# Nanobody design against a DUF2442 domain-containing protein

Target, a DUF2442 domain-containing protein from Cytophagales: MPNINRVEFTATAIYLHLSDGTFRSCLFTQACAAFLYHATPQQRANWTLEKRDSVISWPDLGVALTVDGWEIKQHVLTEAAVG

Starting nanobody, numbered sequentially along the chain: QVQLVESGGGLVQAGDSLRLSCAASGRISDDYIMAWFRQAPGKEREFVAAIVWVDDPTYYADSVRGRFTISKDNAKNTVNLRMNSLKSEDTAIYYCAAARMGWSLSSGSAENFKYWGQGTQVTVSS

A model of the two together, with the target as the first chain:
Amino acid sequence: MPNINRVEFTATAIYLHLSDGTFRSCLFTQACAAFLYHATPQQRANWTLEKRDSVISWPDLGVALTVDGWEIKQHVLTEAAVG
Amino acid sequence: QVQLVESGGGLVQAGDSLRLSCAASGRISDDYIMAWFRQAPGKEREFVAAIVWVDDPTYYADSVRGRFTISKDNAKNTVNLRMNSLKSEDTAIYYCAAARMGWSLSSGSAENFKYWGQGTQVTVSS
């Protein structure tokens, strides 16, 4: 199953590059990445990878994305998970 | 709704170049990924190249990297595939495909693309 091997930001979108050579992407104006829309470039870049690169989280924004097989699922982080 | 029509296929010799074009009829919004796939006889459809409509990022299968170039023309509403240094193993039906961005869309997975052209045959003779 693919994991996240590179995270790329452009002015318009976020790209999650996976270990199988594919990518997943969302525009900041789409619902799927709306949590990044008003974030600064520094806030967008402040992510960590967890669980063998199957989870990317933004603790400052309280959001994580989980790669589970062919799906990416968004989770709201609890106070305990953030910190 | 997006309708896609490929053109530019044909018979060429190994080492030749060929340019495929995909005309889209319908609205292409900024959240689209456009791609080329190909299918050789007896094989599954495989990813060739993709381009993000709004942002121009491009991605290539390893087998074509350095030889093929995907590009777009916003004014003509087209996606193009320039194929250089063609080999016999490039012989296939080439399909243009489109999908909206989203976490469920994998750039390399044919089943995630909703819109498909009818295909154009490329045959590379030795």
């Amino acid at each position: 199953m693919p994991n996240i091997n590179r995270v790329e930001f452009t002015a318009t979108a976020i790209y999650l590059h996976l270990s199988d050579g594919t990518f997943r992407s969302c525009l900041f104006t789409q619902a799927c990445a709306a949590f990044l829309y008003h974030a600064t470039p520094q806030q967008r870049a402040n992510w960590t990878l967890e669980k063998r690169d199957s989870v990317i989280s933004w603790p400052d924004l309280g959001v994580a994305l989980t790669v589970d097989g062919w799906e990416i699922k968004q989770h709201v982080l609890t106070e305990a998970a953030v910190g | 709704q997006v309708q896609l029509v490929e053109s530019g296929g044909g018979l060429v010799q190994a080492g030749d170049s060929l340019r495929l074009s995909c005309a889209a009829s319908g609205r292409i919004s900024d959240d689209y990924i456009m791609a080329w796939f190909r299918q050789a006889p007896g094989k599954e459809r495989e990813f060739v190249a993709a381009i993000v409509w709004v942002d121009d990022p491009t991605y290539y299968a390893d087998s074509v990297r350095g030889r093929f170039t995907i590009s777009k023309d916003n004014a003509k509403n087209t996606v193009n595939l320039r194929m250089n240094s063609l080999k016999s193993e490039d012989t296939a039906i080439y399909y243009c495909a489109a999908a909206r961005m989203g976490w469920s869309l994998s750039s390399g997975s044919a089943e995630n693309f909703k819109y498909w052209g009818q295909g154009t045959q490329v045959t590379v003779s030795s």

All structures and binding effects here are computed, and none has been measured.

## Step 1: D55L/P57V/L105N/S107D

In the D55L/P57V/L105N/S107D variant, the binder's predicted hold on the target is weaker. In the starting design, which remains the template, CDR2 residue D55 hydrogen-bonds to target T10, T12 and Y15, and P57 rests against that tyrosine. In CDR3, L105 grazes target F23 and R24, while S107 hydrogen-bonds to the F23 backbone. Leucine cannot make the side-chain bonds of D55, but the variant has no reliable pose and the cause stays open.

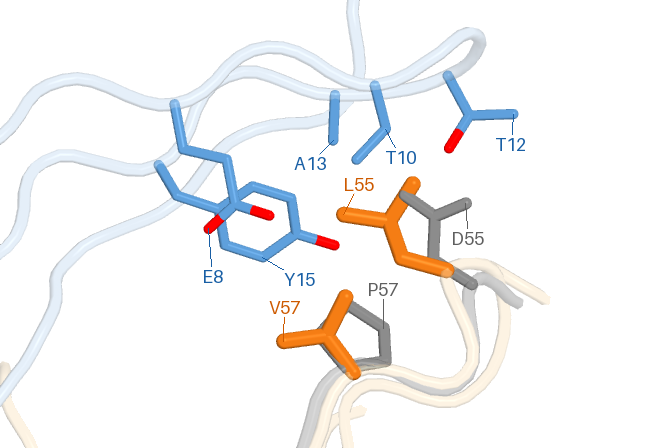
D55L/P57V overlaid on the template pose near target T10, T12 and Y15, with old side chains gray, new ones orange and target residues blue. Dashes in these pictures mark polar contacts in a single prediction; the description keeps to bonds found in a majority of the models.

## Step 2: A99I/W103F/L105I/G108A

The A99I/W103F/L105I/G108A mutant should bind far less avidly than the template. All these replacements lie in CDR3. Binder W103 fills a largely hydrophobic pocket that includes target I14, L16, C26, C32, L65 and I72, whereas A99, L105 and G108 make little or no contact. The mutant cannot be placed with confidence, and no single replacement can be blamed.

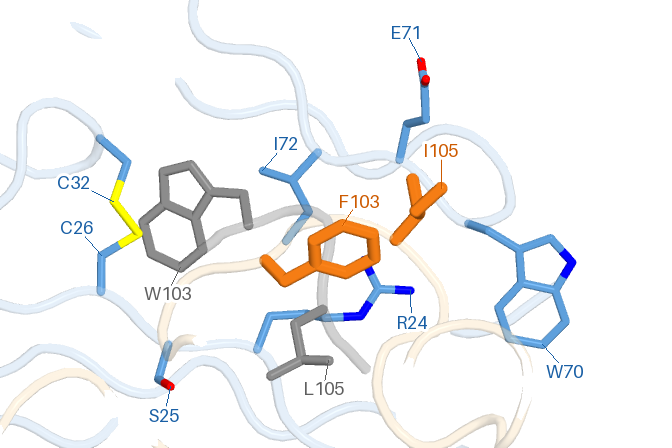
W103F/L105I overlaid on the template pose near target R24, C26, C32 and I72.

## Step 3: V52T/P57M

Consider V52T/P57M, which is predicted to improve binding. In CDR2, T52 keeps valine's contacts with target Y15 and F23 and adds a hydrogen bond to Y15. The longer M57 still meets target Y15 and also reaches E8. Threonine plausibly suits a tyrosine neighbor by offering a hydroxyl at about valine's size, though either replacement could supply the gain. This variant becomes the template.

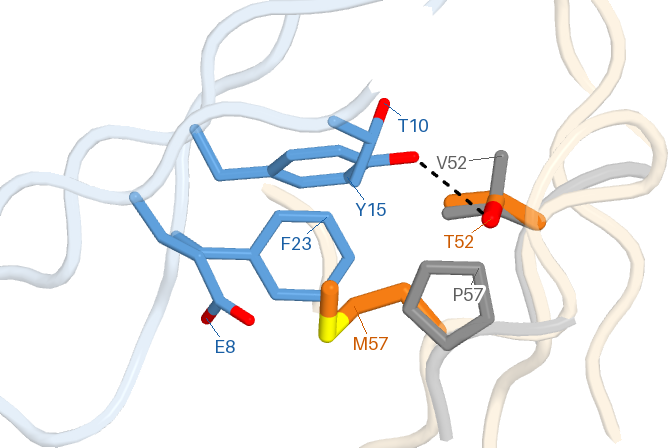
V52T/P57M beside target E8, Y15 and F23.

## Step 4: D30N/T52G/V54L/W103L

Compared with the template, the binder carrying D30N/T52G/V54L/W103L shows a large loss of predicted affinity, and its pose is uncertain. In the template, binder D30 skims target L27 and V54 lies against target T12. Glycine removes the side chain that bonds to target Y15, and leucine at 103 offers the pocket much less surface than tryptophan. Either loss could contribute.

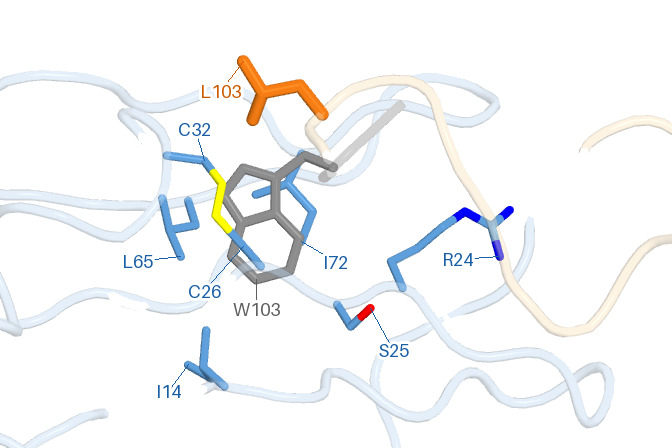
W103L among target I14, C26, C32, L65 and I72.

## Step 5: L105V

In the L105V variant, the binder's modelled hold is stronger, and it becomes the template. The backbone bond from binder L105 to target R24 disappears, and V105 only brushes F23 and R24. Binder M57 gains contact with target F23, while I33 loosens from F23 and M101 from Y15. These contacts do not clearly explain the gain.

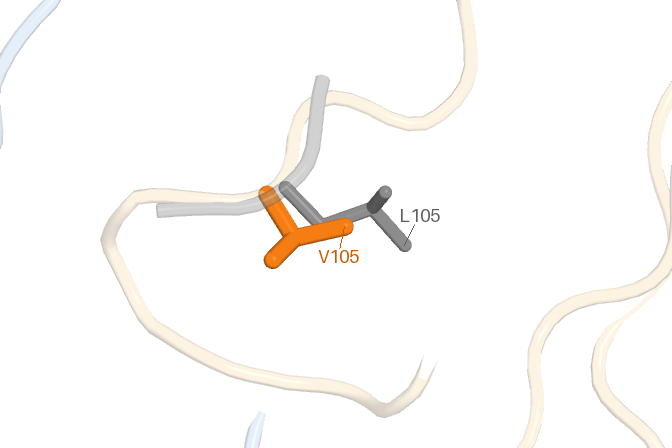
L105V, with no target residue close enough to be drawn.

## Step 6: D31L/S106T

The D31L/S106T mutant should bind much less avidly than the template. CDR1 residue D31 lies against target L27, and CDR3 residue S106 against target R24. Leucine might seem a natural partner for L27, and threonine adds only a methyl group, yet the pair yields no dependable pose. Lost charge and crowding are both possible causes.

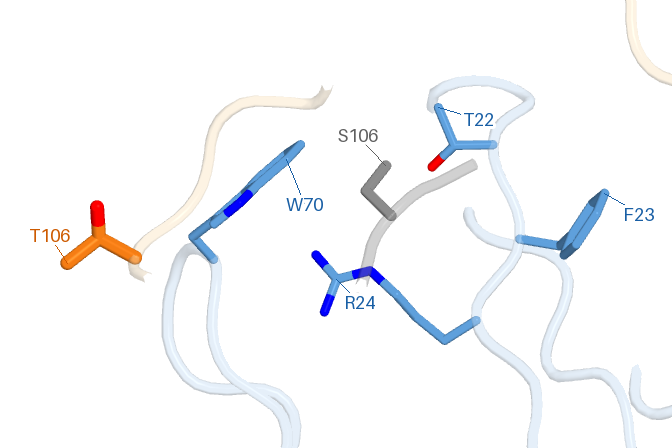
S106T overlaid on the template pose near target F23, R24 and W70.

## Step 7: W103F/G108A/S109R/A110E

Consider W103F/G108A/S109R/A110E, which is expected to improve binding. Binder F103 keeps the hydrophobic pocket contacts and the backbone bond to target R24, but lacks tryptophan's bond to the C32 backbone. R109 reaches target W70, where serine had no steady contact, and arginine often lies favorably against aromatic rings. A108 stays marginal at target T22, and E110 finds no lasting partner.

Elsewhere, binder V54 meets target L27, while binder Y59 and S104 bond to the backbones of target D20 and I72, respectively. The whole set enters the template. W103F and G108A also appear in step 2, so that loss probably reflects the accompanying replacements or the earlier template.

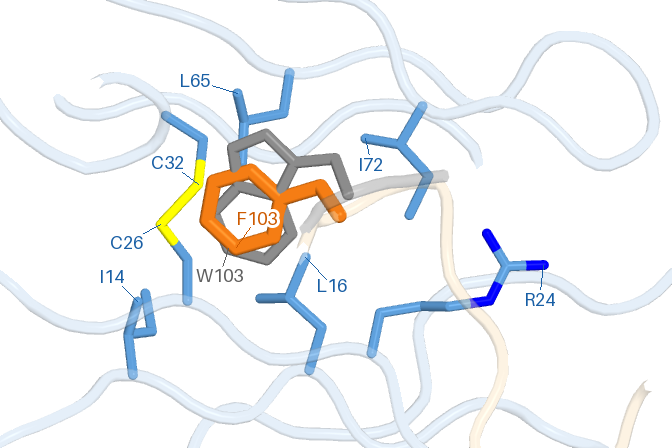
W103F among target I14, L16, C26, C32, L65 and I72.

## Step 8: D31F/V54T

Relative to the template, the binder carrying D31F/V54T shows a steep drop in predicted affinity. Binder D31 contacts target L27 and Q30, and V54 contacts target T12 and L27. The replacements put a bulky ring and a polar hydroxyl where both positions meet the same leucine. With no trustworthy pose, their effects cannot be separated.

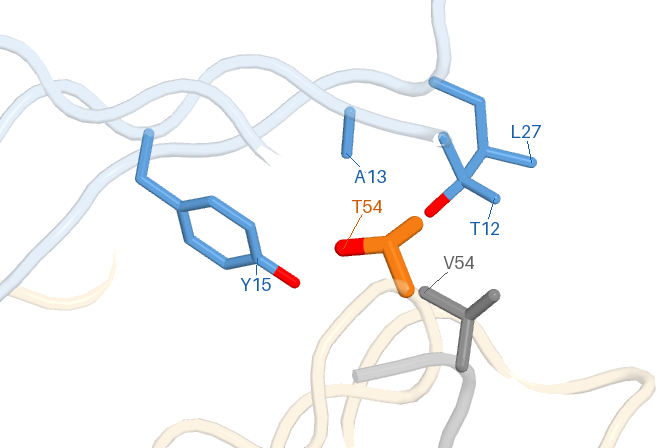
V54T overlaid on the template pose near target T12, Y15 and L27.

## Step 9: M57V

In the M57V variant, the binder's computed hold is much weaker. Valine still touches target Y15 and F23, and binder M101 regains Y15. However, the contacts that binder V54, Y59 and S104 gained in step 7 all vanish. A short, branched side chain may seat CDR2 differently from flexible methionine, with effects across the interface.

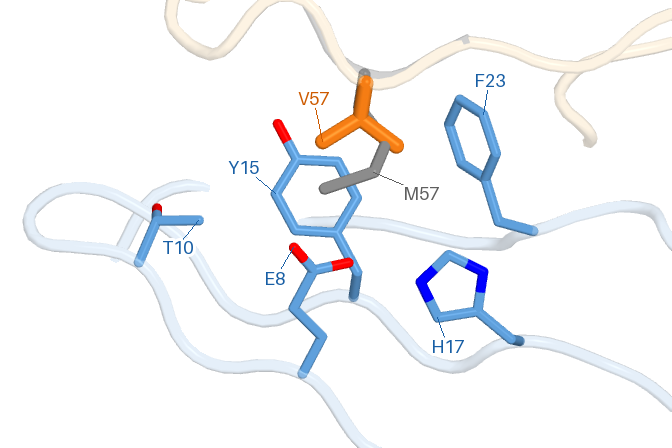
M57V beside target E8, Y15 and F23.

## Step 10: D55A

The D55A mutant should bind far less avidly than the template, and no convincing complex emerges. Alanine removes the carboxylate that hydrogen-bonds to target T10, T12 and Y15. Since nothing else changes, this cluster of hydroxyl groups appears to need a polar partner.

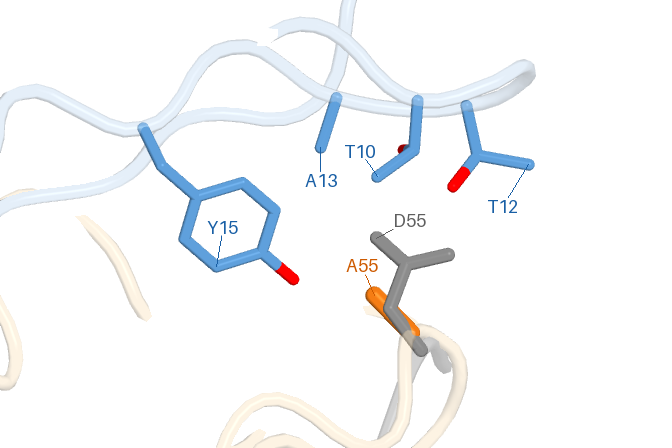
D55A overlaid on the template pose near target T10, T12 and Y15.

## Step 11: A108L

Consider A108L, which is predicted to worsen binding sharply. Binder A108 only grazes target T22, yet leucine here leaves the pose unresolved. Glycine and alanine both occur in well-defined complexes, so this part of CDR3 may have room only for a small residue.

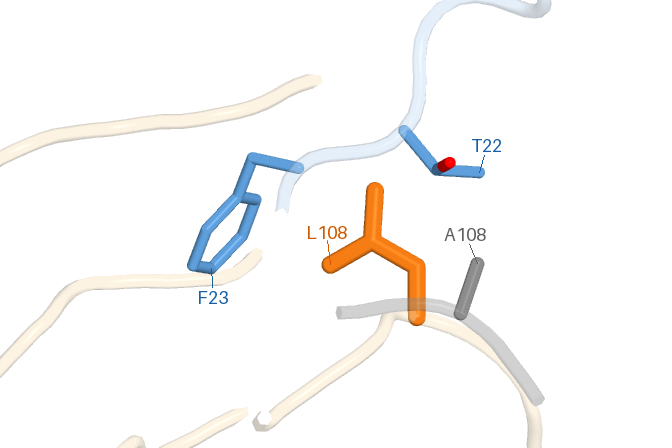
A108L near target T22 and F23.

## Step 12: D55P

Against the template, the binder carrying D55P shows a large loss of modelled affinity and has no reliable placement. Like alanine, proline has no side-chain group that can bond to target T10, T12 or Y15. It also constrains the CDR2 backbone, although step 10 suggests that losing the carboxylate is enough.

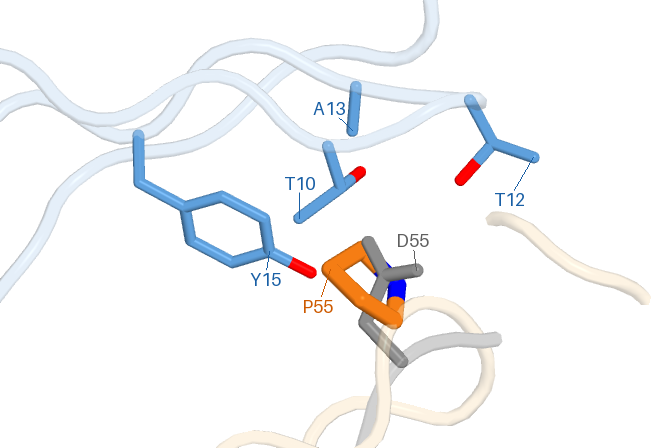
D55P overlaid on the template pose near target T10, T12 and Y15.

## Step 13: I33M/D55I/F103L/S106L

In the I33M/D55I/F103L/S106L variant, the predicted hold is far weaker and the pose uncertain. Binder I33 makes only glancing contact with target F23 and S25. The other replacements remove the D55 carboxylate, take the aromatic ring out of the pocket and add bulk beside target R24. Going by steps 10 and 12, D55I alone could account for the result.

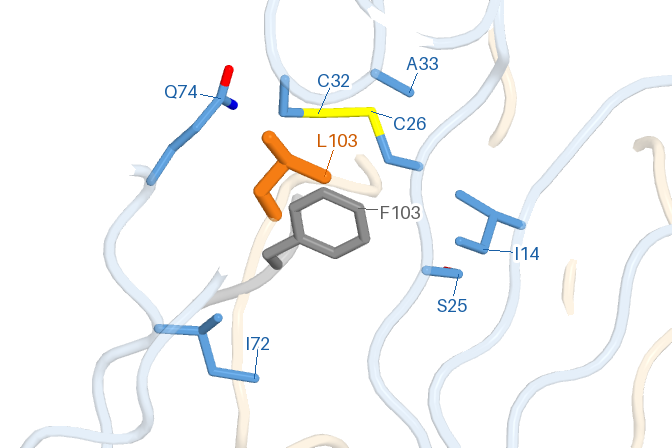
F103L overlaid on the template pose near target I14, C26, C32 and I72.

## Step 14: M57I/S104D

The M57I/S104D mutant should bind much less avidly than the template. Binder S104 lies against target E71 and bonds to the I72 backbone, so aspartate could bring like charges together. Isoleucine at 57 introduces branching like valine's beside target Y15 and F23. Both explanations are tentative, as the mutant has no dependable pose.

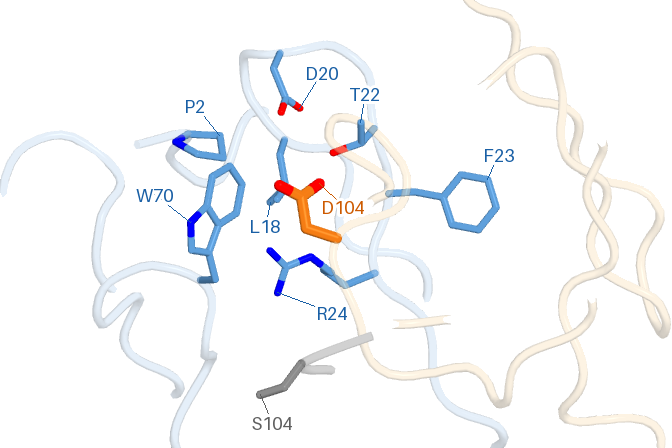
S104D overlaid on the template pose, with target F23, R24 and W70 among the residues drawn.

## Step 15: M57P/M101P/S104I/R109S

Consider M57P/M101P/S104I/R109S, which is expected to weaken binding greatly. CDR3 residue M101 lies along target S25, C26 and L27, and its backbone bonds to Q30. Proline could distort that stretch. The variant also gives up the binder's M57 side chain, the S104 hydroxyl and the arginine that meets target W70. Its placement is too uncertain to show which matters most.

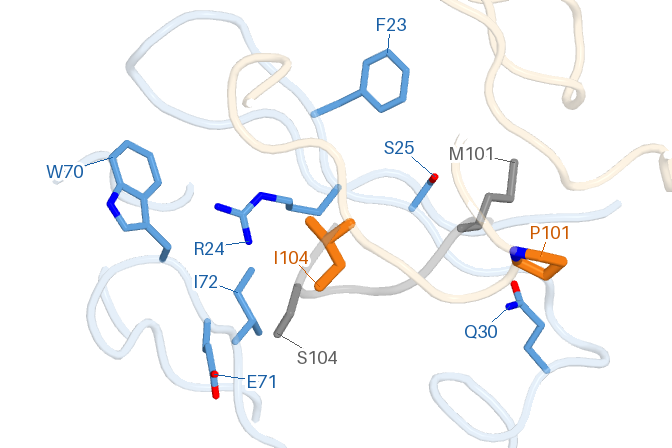
S104I/M101P overlaid on the template pose near target S25, Q30, E71 and I72.

## Step 16: D31T/T52L/G102D/S104D

Compared with the template, the binder carrying D31T/T52L/G102D/S104D shows a severe loss of predicted affinity, without a credible pose. Binder G102 pairs backbone to backbone with target S25, an approach that a side chain could obstruct. Binder D104 again risks repulsion from target E71, L52 cannot hydrogen-bond to target Y15, and T31 removes a charge beside target L27 and Q30. None is tested alone.

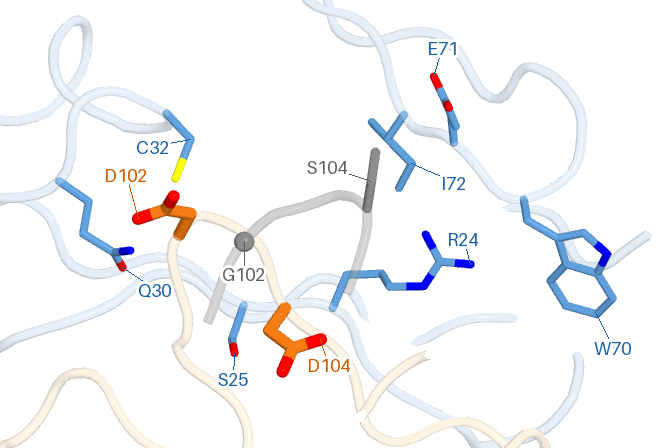
S104D/G102D overlaid on the template pose near target S25, E71 and I72.

## Step 17: M57I/S104T/V105I/N112D

In the M57I/S104T/V105I/N112D variant, the modelled hold is much weaker. Binder I57 keeps target Y15 but loses F23. T104 retains a hydroxyl, yet gives up target E71 and I72 and only skims W70. I105 stays peripheral, and D112 gains just a faint touch on target W70. As in step 9, binder Y59 loses its bond to target D20 while M101 regains Y15, which suggests a similar shift in seating.

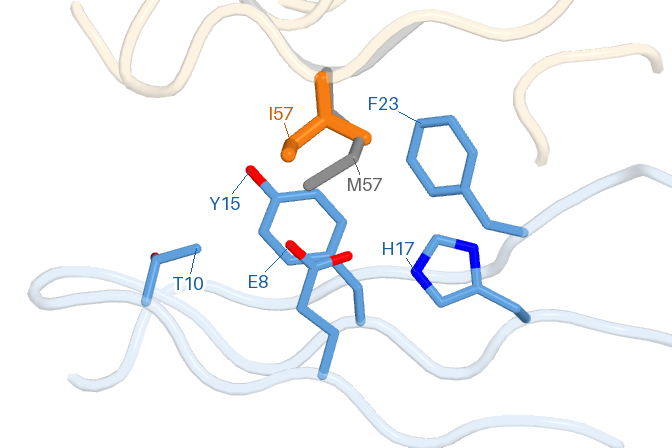
M57I beside target E8, Y15 and F23.

## Step 18: D30L/T52V/M57W/Y59L

The D30L/T52V/M57W/Y59L mutant should bind far less avidly than the template. Binder W57 bonds to target E8 and spreads over Y15, H17 and F23. However, V52 loses the bond to target Y15 and the contact with F23, and L59 keeps only F23, giving up D20, G21 and T22. Binder L30, D31 and V54 all lose touch with target L27, and F103 loses target I14. The extra contact at 57 apparently cannot offset these losses.

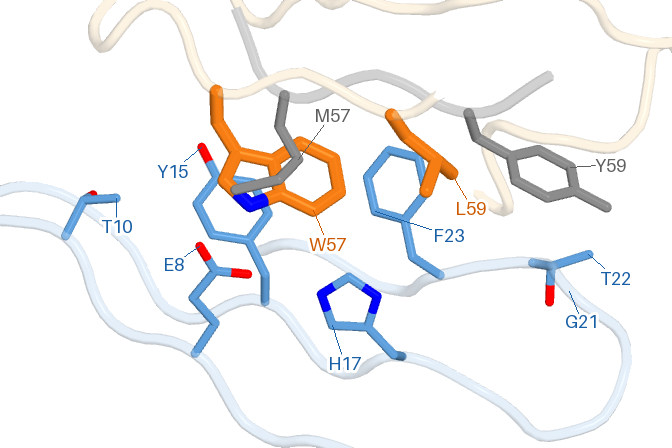
M57W/Y59L beside target E8, Y15, H17, T22 and F23.

## Step 19: R109S

Consider R109S, which is predicted to worsen binding. Serine no longer reaches target W70, and binder Y59 and S104 lose their bonds to the target backbone, although F103 gains contact with target R24. This isolated reversal suggests that arginine supplies part of the gain in step 7. The template keeps R109.

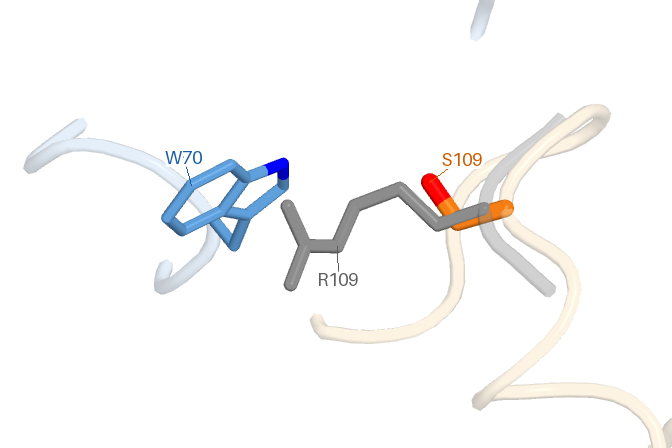
R109S near target W70.

## The final design

The best design is the template from step 7, which carries V52T/P57M/W103F/L105V/G108A/S109R/A110E. It is predicted to bind far better than the start, with a confidently modelled interface.

Final sequence: QVQLVESGGGLVQAGDSLRLSCAASGRISDDYIMAWFRQAPGKEREFVAAITWVDDMTYYADSVRGRFTISKDNAKNTVNLRMNSLKSEDTAIYYCAAARMGFSVSSAREENFKYWGQGTQVTVSS

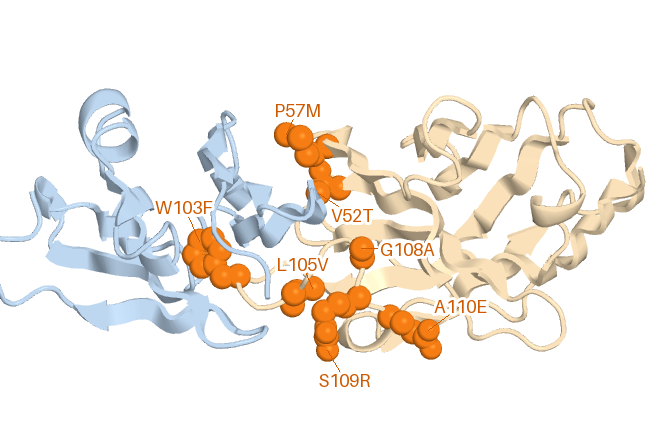
The final complex, with the target pale blue, the binder pale orange and side chains that differ from the start as orange spheres.

## What this target wants from a binder

In CDR2, the predictions favor D55 facing the hydroxyls of target T10, T12 and Y15, and flexible M57 against target Y15 and F23. Single replacements support both choices. Small, polar T52, nonpolar V54 and aromatic Y59 complete this surface, with D31 from CDR1 beside target L27 and Q30, though the evidence for these comes from combined replacements.

In CDR3, the favored arrangement puts an aromatic ring at 103 in the hydrophobic pocket, phenylalanine in the best design. M101, G102, F103 and S107 make backbone hydrogen bonds to target Q30, S25, R24 and F23, respectively. The predictions also favor the small hydroxyl side chain of S104 beside target E71 and I72, valine over leucine at 105, and long, cationic R109 against target W70.

The clearest things to avoid are a nonpolar residue at 55, valine at 57, bulk at 108 and shortening R109 to serine. Leucine at 103, aspartate at 104 and larger residues at 106 are also suspect, but appear only alongside other replacements.